Side-chain edits in a minibinder against a DUF3833 family protein

The site on this target, a DUF3833 family protein from Alphaproteobacteria, mixes greasy and charged chemistry. Its strands and loops carry methionine, leucine, isoleucine and valine alongside lysine, arginine and aspartate. A binder has to cover the nonpolar surface without stripping water from charges that it cannot pair.

Target sequence: MNRLYFAILPLALMASQATAAPLTDPLRFWVGRTETVSTIKVMMKKAFKTRSTGRGEIKPDGTLELVQRVEDEGQAPRERRWRIRKAGPNRFVGTMNEAKGPVVIEEVGGRYRFRFKMDGNLSVEQWITPQPGGKSGRSLLTIKKLGLTVAKSEGTIRKLD

The binder has 68 residues and meets the target through two helices and the loop between them.

Starting sequence: NFEDLTPEQQQDYRRFKEAYAEIVREAAEARARGETRPSMSNFFAFMTEEELREMYEELKAEFEAKLQ

The two are predicted to dock like this:
């Protein structure tokens, strides 16, 4: 008597870990050329795209200096200038020319949370999630005016070099 | 009714009204300066009166959702 054994191997649960591992040196992500492409939704307006290209350099004191050329459809380009330094194990602080007061950045669970204020009683919160390979990140941004959400943005940041 | 709100809800209502008033004023000021497109700090510069009214209703709805 011959028995046929059908061994059904269980497919091992191959949990595809979508990992947002923290960057080893987060400021170095911005060194050289970067590009950000985002879709912005402002209340009562059609969503529109914005593109920025940046050039970053780490200065001898460890400060990142980043200059971005920001291109909104149908507008003259403008500059956005950042100076960011490490301020603790999971913390960075700095300035941006459009911000009122400091820019504070915290690493939370492998993601980076930016918080700052702007003219017009605007509060900005932006989350940057590094992608595998360390050459790109996803951006989610919320703008509030006096506690009310008035704009949201989604985008992708890529290293160009 | 405003008097039916808690003190915290009353403060939130005043904040909603203040936010709308600021948006209207900023739109008028940006137009007076001849600004052509929104920036991060003047998103609302080119709203029409109808768009401002529609925004009022959306902000009001967002405020009312917070009450629940």
């Amino acid at each position: 008597m011959n028995r046929l054994y059908f061994a059904i191997l269980p497919l091992a649960l191959m949990a595809s870990q979508a990992t947002a591992a923290p960057l080893t040196d987060p400021l170095r992500f911005w060194v050289g050329r970067t590009e950000t492409v985002s879709t912005i939704k402002v209340m009562m307006k059609k969503a529109f795209k914005t593109r920025s290209t940046g050039r970053g350099e780490i200065k001898p004191d460890g400060t990142l200096e980043l200059v971005q050329r920001v291109e909104d459809e149908g507008q003259a380009p403008r500059e956005r200038r950042w100076r960011i330094r490490k301020a603790g194990p999971n913390r960075f602080v700095g300035t941006m020319n459009e911000a009122k007061g400091p820019v504070v950045i915290e690493e939370v669970g492998g993601r980076y949370r930016f918080r700052f204020k702007m003219d017009g009683n605007l509060s900005v919160e932006q989350w940057i999630t590094p992608q595998p390979g360390g050459k790109s990140g996803r951006s989610l941004l919320t703008i509030k005016k006096l506690g009310l959400t008035v704009a949201k943005s989604e985008g992708t940041i890529r290293k160009l070099d | 009714n405003f008097e039916d709100l808690t003190p915290e809800q009353q403060q939130d209502y005043r904040r909603f009204k203040e936010a709308y008033a600021e948006i209207v004023r900023e739109a008028a000021e940006a137009r007076a300066r001849g600004e052509t497109r929104p920036s991060m700090s003047n998103f609302f510069a080119f709203m029409t009166e109808e768009e401002l009214r529609e925004m009022y209703e959306e902000l009001k709805a967002e405020f009312e959702a917070k009450l629940q």

All structures and binding outcomes described here are computed predictions, not measurements. Each design is made from the baseline, meaning the best design so far, and is compared with it. The starting sequence is the first baseline.

Once K66Y is introduced, the predicted interaction with the target weakens. Binder K66, near the end of helix 2, only grazes target G147, and the tyrosine variant cannot be placed reliably. A rigid ring may suit this loop edge less well than a flexible amine, but the contacts do not establish a cause. K66 stays.

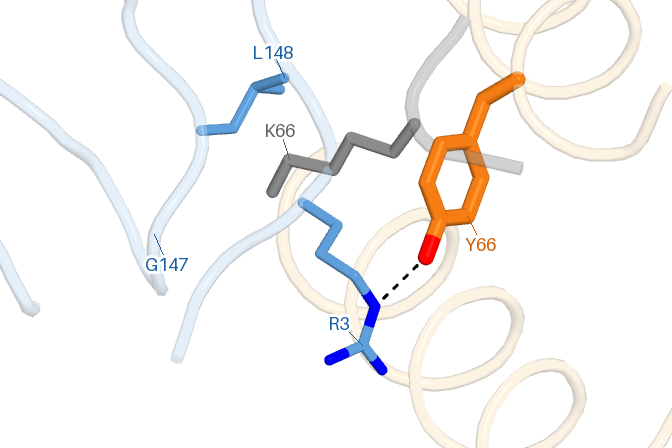
K66Y beside target R3, G147 and L148, with the old side chain gray, the new one orange and target residues blue. Each close-up shows one of several predicted models, with close polar atoms joined by dashes; the discussion ignores those that don't recur across predictions.

Predicted affinity after E26T+M40W is reduced. In the baseline, binder E26 on helix 1 forms a salt bridge with target K145, while M40 in the binder loop rests against target M118 and I143. The variant's geometry is uncertain. Threonine removes a complementary charge and tryptophan adds considerable bulk, so either could be responsible. Neither edit is kept.

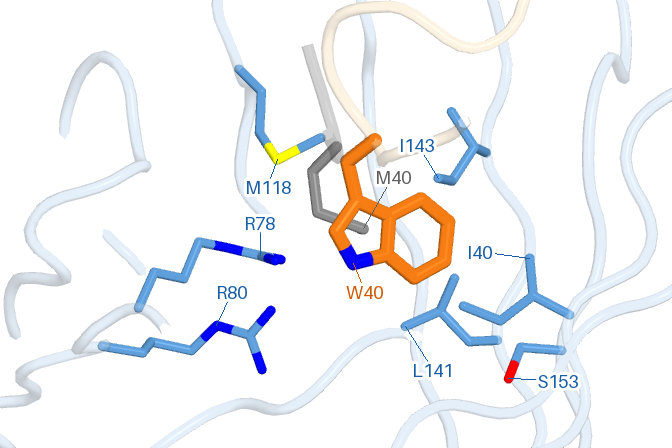
M40W among target I40, R78, R80, M118 and I143.

The F16M variant is expected to bind about as strongly as the baseline. Binder F16 on helix 1 lies against target L148, whereas methionine finds no lasting partner. Giving up this contact has little apparent cost, which suggests that the ring contributes little to the interface. The baseline keeps F16.

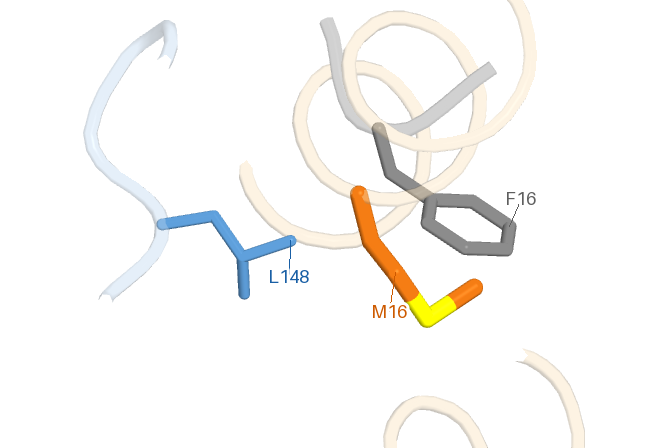
F16M beside target L148.

Against this target, the A19W variant is predicted to be a worse binder than the baseline. Binder A19 on helix 1 sets its methyl group against target L146. No dependable arrangement emerges for tryptophan. One plausible reading is that the helix passes too close to the target loop to admit an indole ring. Alanine is retained.

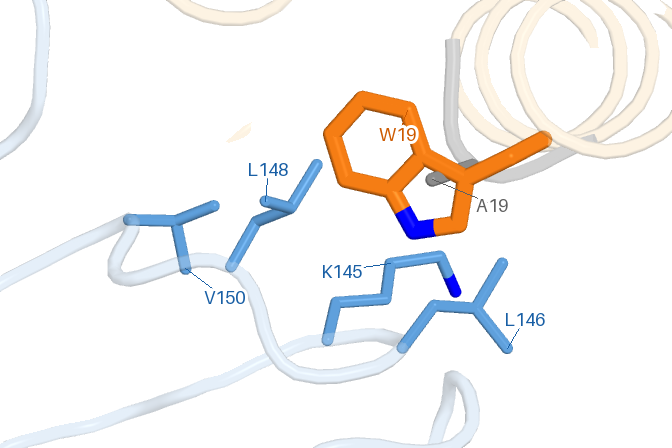
A19W with target K145, L146, L148 and V150.

Following R37M, modelled binding is essentially unaltered. Binder R37, in the loop, leans on target Q75. The methionine variant has no trustworthy placement, so it is unclear whether that contact survives. The tie hints that the positive charge is dispensable here, and the edit is not carried forward.

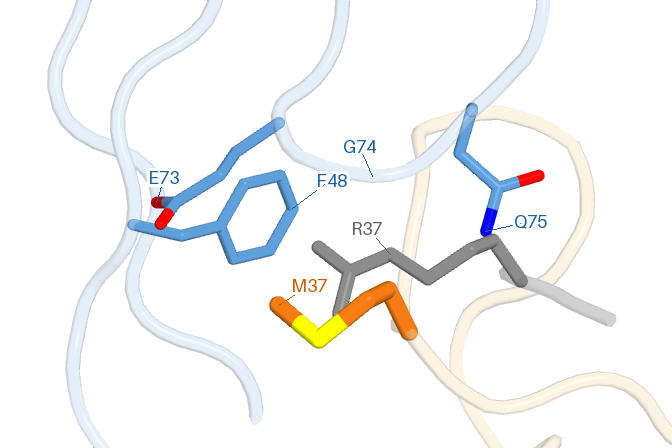
R37M near target F48, E73, G74 and Q75.

In the E26K+R37Y variant, predicted recognition of the target is poorer than in the baseline. Lysine replaces the binder carboxylate that pairs with target K145, and tyrosine replaces the arginine beside target Q75. The new contacts cannot be read with confidence. Repulsion between the lysines is a reasonable suspect, although the tyrosine's share cannot be separated. Both edits are dropped.

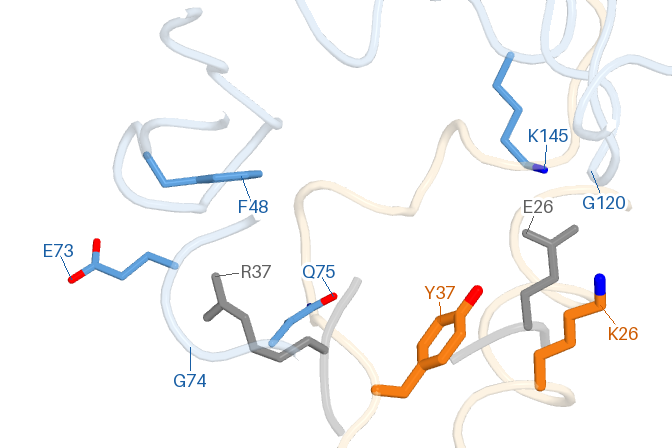
E26K+R37Y laid onto the earlier design's pose, with target F48, Q75, G120 and K145.

With M55V in place, the computed interaction strengthens. Binder M55 on helix 2 touches target M43 and M44, while the shorter valine keeps to M43. Elsewhere, binder M47 moves from target M44 to K45, and binder E62 comes against target L148 as binder F16 leaves it. Valine is generally a poorer helix former than methionine, so the gain may come from fit, with a compact side chain letting the helix settle against the target's methionines. M55V enters the baseline.

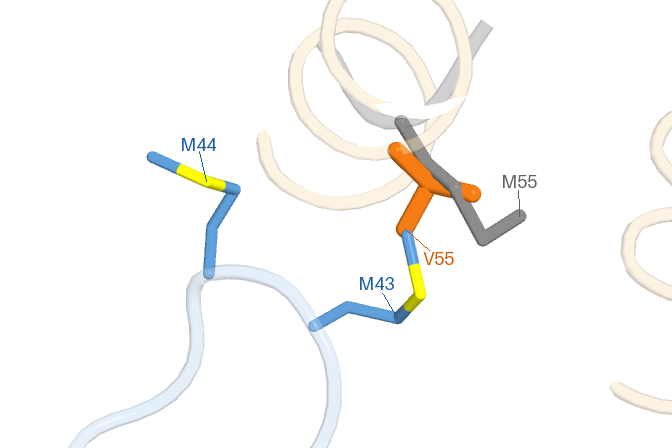
M55V beside target M43 and M44.

Expected affinity after F43P is about unchanged. In the binder loop, F43 reaches target V42, L122 and I143, and proline retains only V42. Target K45 also loses its contact with binder M47 and its salt bridge with binder E51. These losses would ordinarily suggest a penalty, so the contacts do not explain the tie. F43 remains.

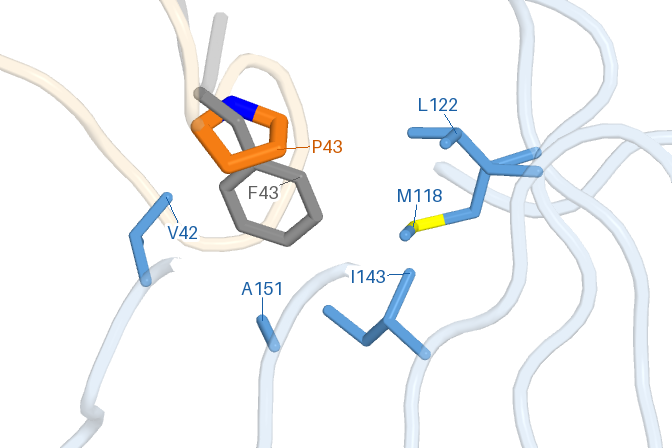
F43P with target V42, M118, L122, I143 and A151.

The R15W variant is predicted to bind far less strongly than the baseline. Binder R15 on helix 1 makes only glancing contact with target L146 and L148, and the tryptophan variant has no well-defined bound arrangement. Nearby leucines might seem to invite an aromatic group, but the broad, rigid indole may crowd the target loop. The old contacts alone do not account for so large a drop. The edit is discarded.

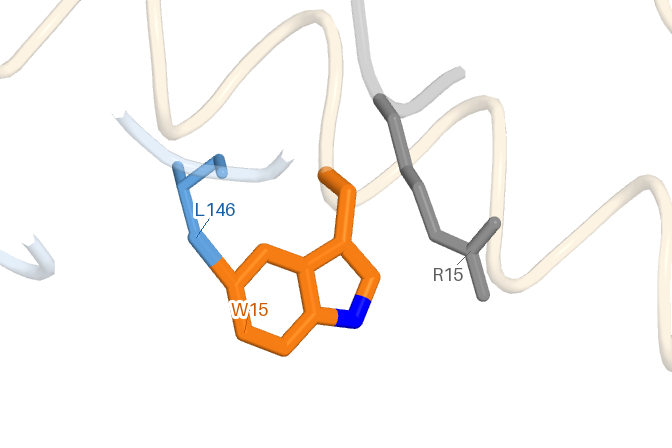
R15W beside target L146.

Toward the target, the E62Q variant is modelled as a far better binder than the baseline. Binder E62 on helix 2 lies against target L148 and hydrogen bonds to the backbone of T149. Glutamine preserves both interactions and also fits against T149, while binder R37 loses its contact with target G74 and its backbone hydrogen bond to Q75. The two side chains are nearly the same size, which points to chemistry as the cause. A neutral amide is cheaper to withdraw from water beside a leucine, and it can donate hydrogen bonds as well as accept them. E62Q joins M55V in the baseline.

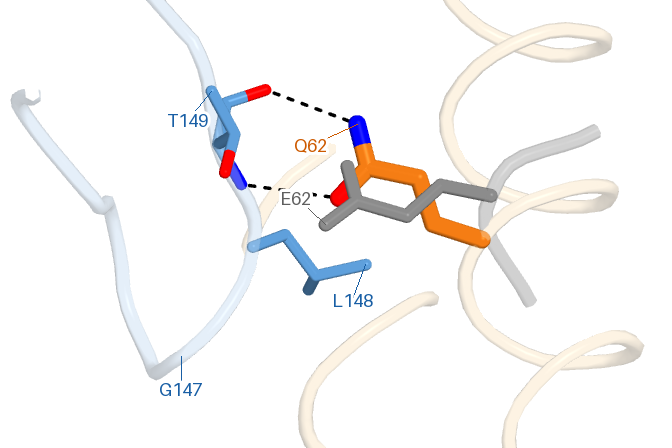
E62Q with target G147, L148 and T149.

Following E26R, predicted binding is reduced. The binder's salt bridge from this position to target K145 disappears. Arginine pairs with target D119 and touches G120, but it also brings positive charge close to K145. Binder A19 and F44 gain contacts with target K145 and M43, respectively, while binder P38, S39 and E58 lose theirs with target F48, Q75 and M44. The new ion pair apparently fails to repay these losses and the repulsion. E26 stays.

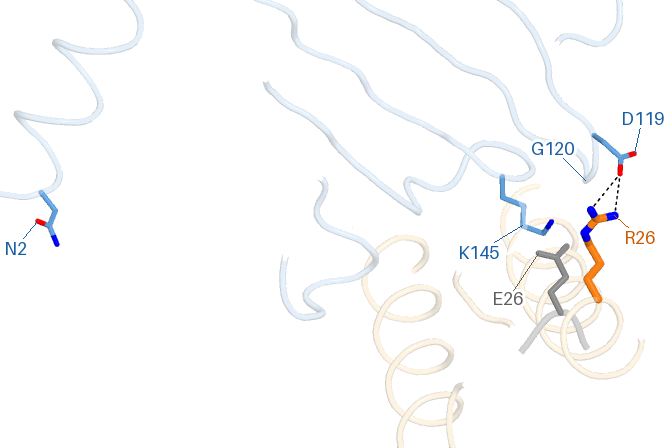
E26R among target N2, D119, G120 and K145.

In the E26T variant, computed recognition of the target is poorer than in the baseline. Threonine gives up the salt bridge to target K145 and makes no persistent contact in its place. Since it introduces no positive charge, losing the glutamate seems sufficient to do harm. That reading also fits the earlier paired edits at this position, without clearing their partners. The baseline is unchanged.

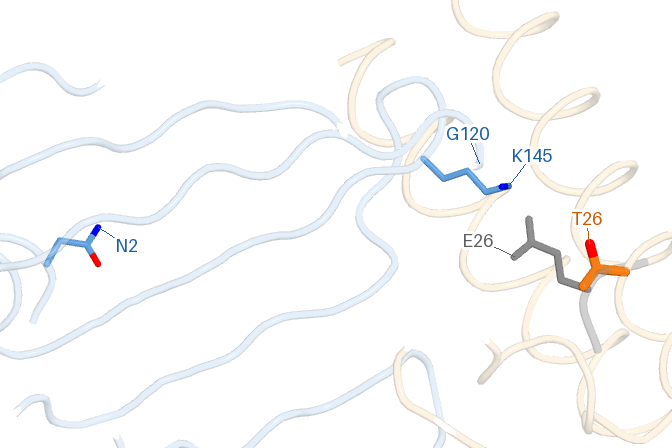
E26T with target N2, G120 and K145.

Once M40R is introduced, the predicted interaction holds at about the same level. In the current baseline, binder M40 touches target L4, Y5, I40 and D72, with a backbone hydrogen bond to D72. Arginine instead sits near the like charge of target R80, and packing is lost between binder F43 and target A151 and between binder E51 and target K45. The contacts do not explain why this is tolerated, though M40's change of partners since the start suggests an adaptable loop. M40 is kept.

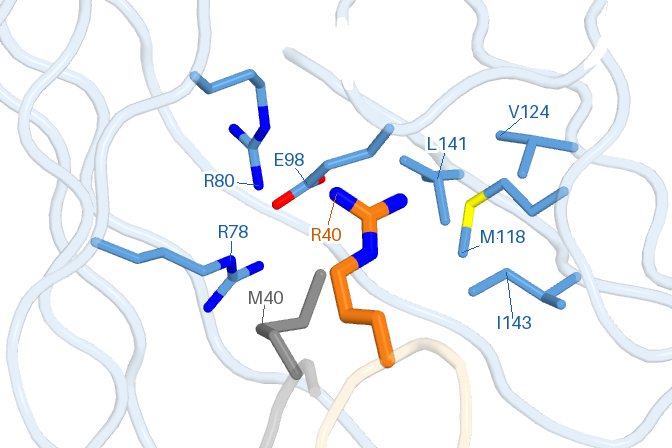
M40R among target R78, R80, E98, M118 and I143.

Modelled affinity after P38Y is much the same. Binder P38, in the loop, rests on target F48, whereas tyrosine lies along target K45 and hydrogen bonds to it. The new interaction may simply offset the one surrendered. The baseline retains proline.

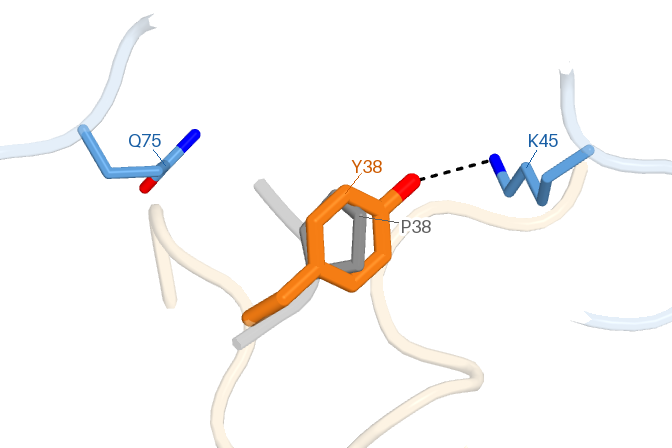
P38Y with target K45 and Q75, the old binder laid onto the new pose.

The F44Y variant is computed to bind about as strongly as the baseline. Binder F44, also in the loop, sits against target V42 and V150. Tyrosine only brushes target L122, K145 and V150, while binder M40 gains contact with target I143. The hydroxyl may make the ring less comfortable among the valines, with the rest of the loop compensating. The edit is not adopted.

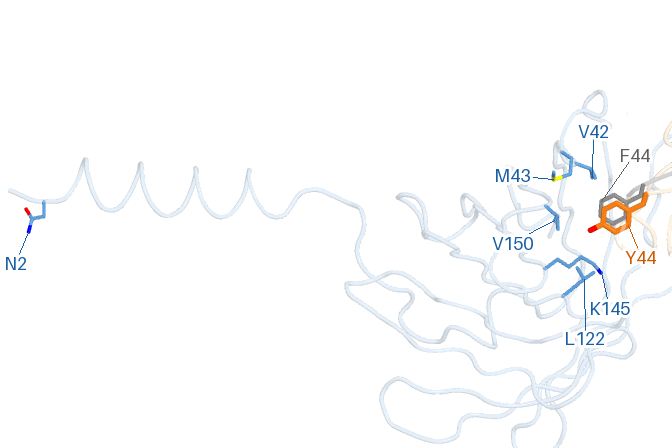
F44Y among target V42, M43, L122, K145 and V150.

Against the target, the R15N variant is expected to be a better binder than the baseline. Both arginine and asparagine touch target L146, so the visible changes lie elsewhere. Binder A19 gains contact with target K145, binder P38 reaches target K45, and binder K66 hydrogen bonds to the backbone of target G147, while binder F43 leaves target A151. A small neutral residue may let helix 1 sit more closely against this lysine-bearing loop, which would also fit the poor result with tryptophan. R15N is carried forward with M55V and E62Q.

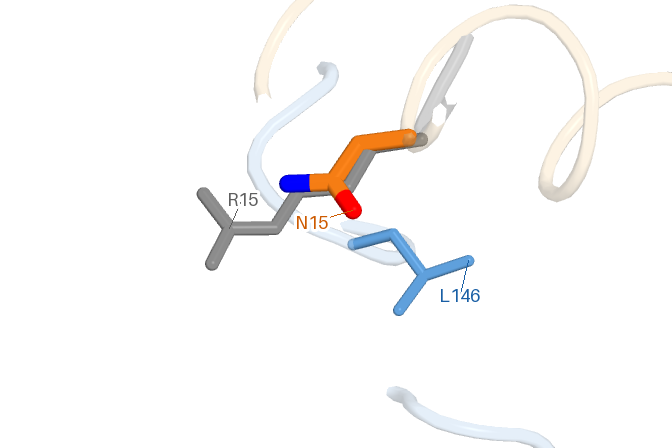
R15N beside target L146.

Following S41V, predicted binding is effectively unaltered. Binder S41, in the loop, skims target R78, and valine makes fuller contact with target R78 and E98. Both partners are charged, so an added nonpolar group probably earns little from touching them. Serine stays.

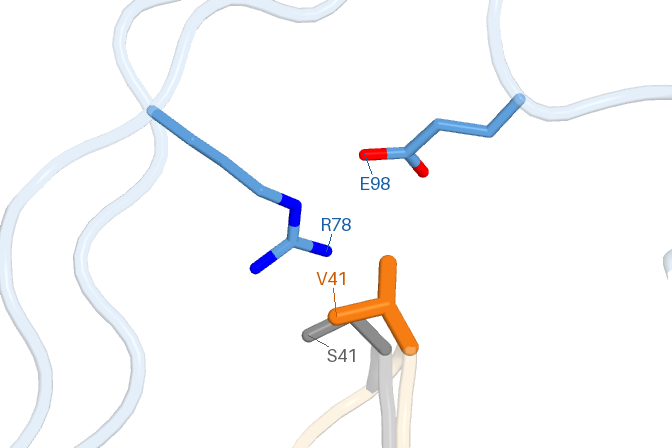
S41V with target R78 and E98.

In the Q62F variant, modelled recognition of the target is far poorer than in the baseline. Binder Q62 fits against target L148 and T149 and hydrogen bonds to the T149 backbone, whereas phenylalanine holds no stable contact. Binder A19 also comes away from target K145 and L146, and binder P38 from target K45. Removing the original charge is therefore unlikely to be the whole benefit of glutamine: this position appears to need a slender side chain that can bond to the strand backbone. Q62 is retained.

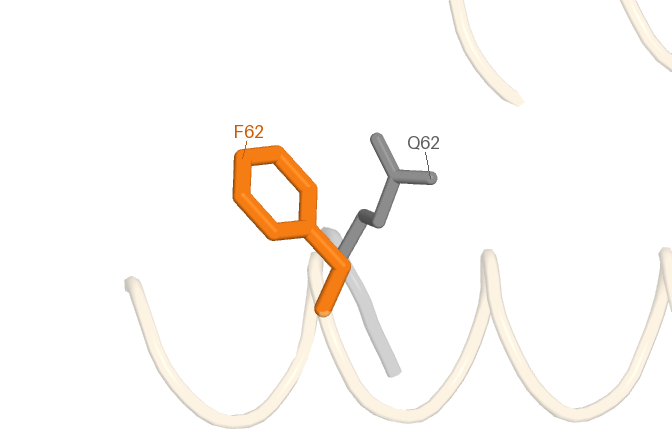
Q62F, with the old binder laid onto the new pose.

Once E18Q+F46G is introduced, the predicted interaction strengthens. On binder helix 1, Q18 touches target L146 as glutamate does in the baseline. In the binder loop, G46 keeps the backbone hydrogen bond to target K45, which requires no side chain. The contacts thus leave the gain unexplained. A neutral amide may suit the leucine better, and glycine may ease the loop's backbone geometry, but neither edit is tested alone. Both enter the baseline.

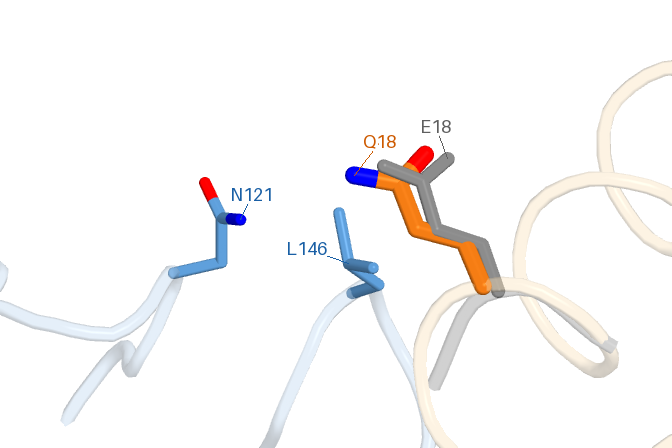
E18Q beside target N121 and L146.

The best design overall is R15N+E18Q+F46G+M55V+E62Q. It is predicted to bind far better than the starting design, and its interface is modelled with confidence.

Final sequence: NFEDLTPEQQQDYRNFKQAYAEIVREAAEARARGETRPSMSNFFAGMTEEELREVYEELKAQFEAKLQ

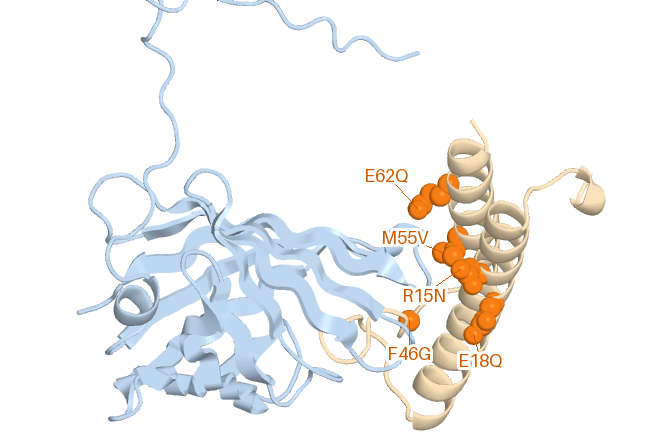
The whole final complex, with the target pale blue, the binder pale orange and the side chains that differ from the start as orange spheres.

The predictions favor, above all, a well-matched surface along target K145 to T149. On binder helix 2, glutamine at 62 covers target L148 and bonds to the T149 backbone, faring far better than either glutamate or phenylalanine. Lysine at 66 reaches the backbone of target G147 and is preferred to tyrosine. On helix 1, small or neutral residues face target L146: asparagine at 15, alanine at 19 and glutamine at 18, the last supported only together with glycine at 46. Negative charge belongs opposite target K145, where binder E22 and E26 form salt bridges, although only E26 is probed by edits.

At the target's M43 to K45 loop, the predictions favor compact valine over methionine at binder position 55, with L59 adding nonpolar contact and E51 pairing with target K45. The binder loop covers the hydrophobic strands through M40, F43 and F44, yet single edits there make little predicted difference. The things to avoid are tryptophan at 15 or 19, an aromatic ring at 62 or 66, and loss or reversal of the negative charge at 26.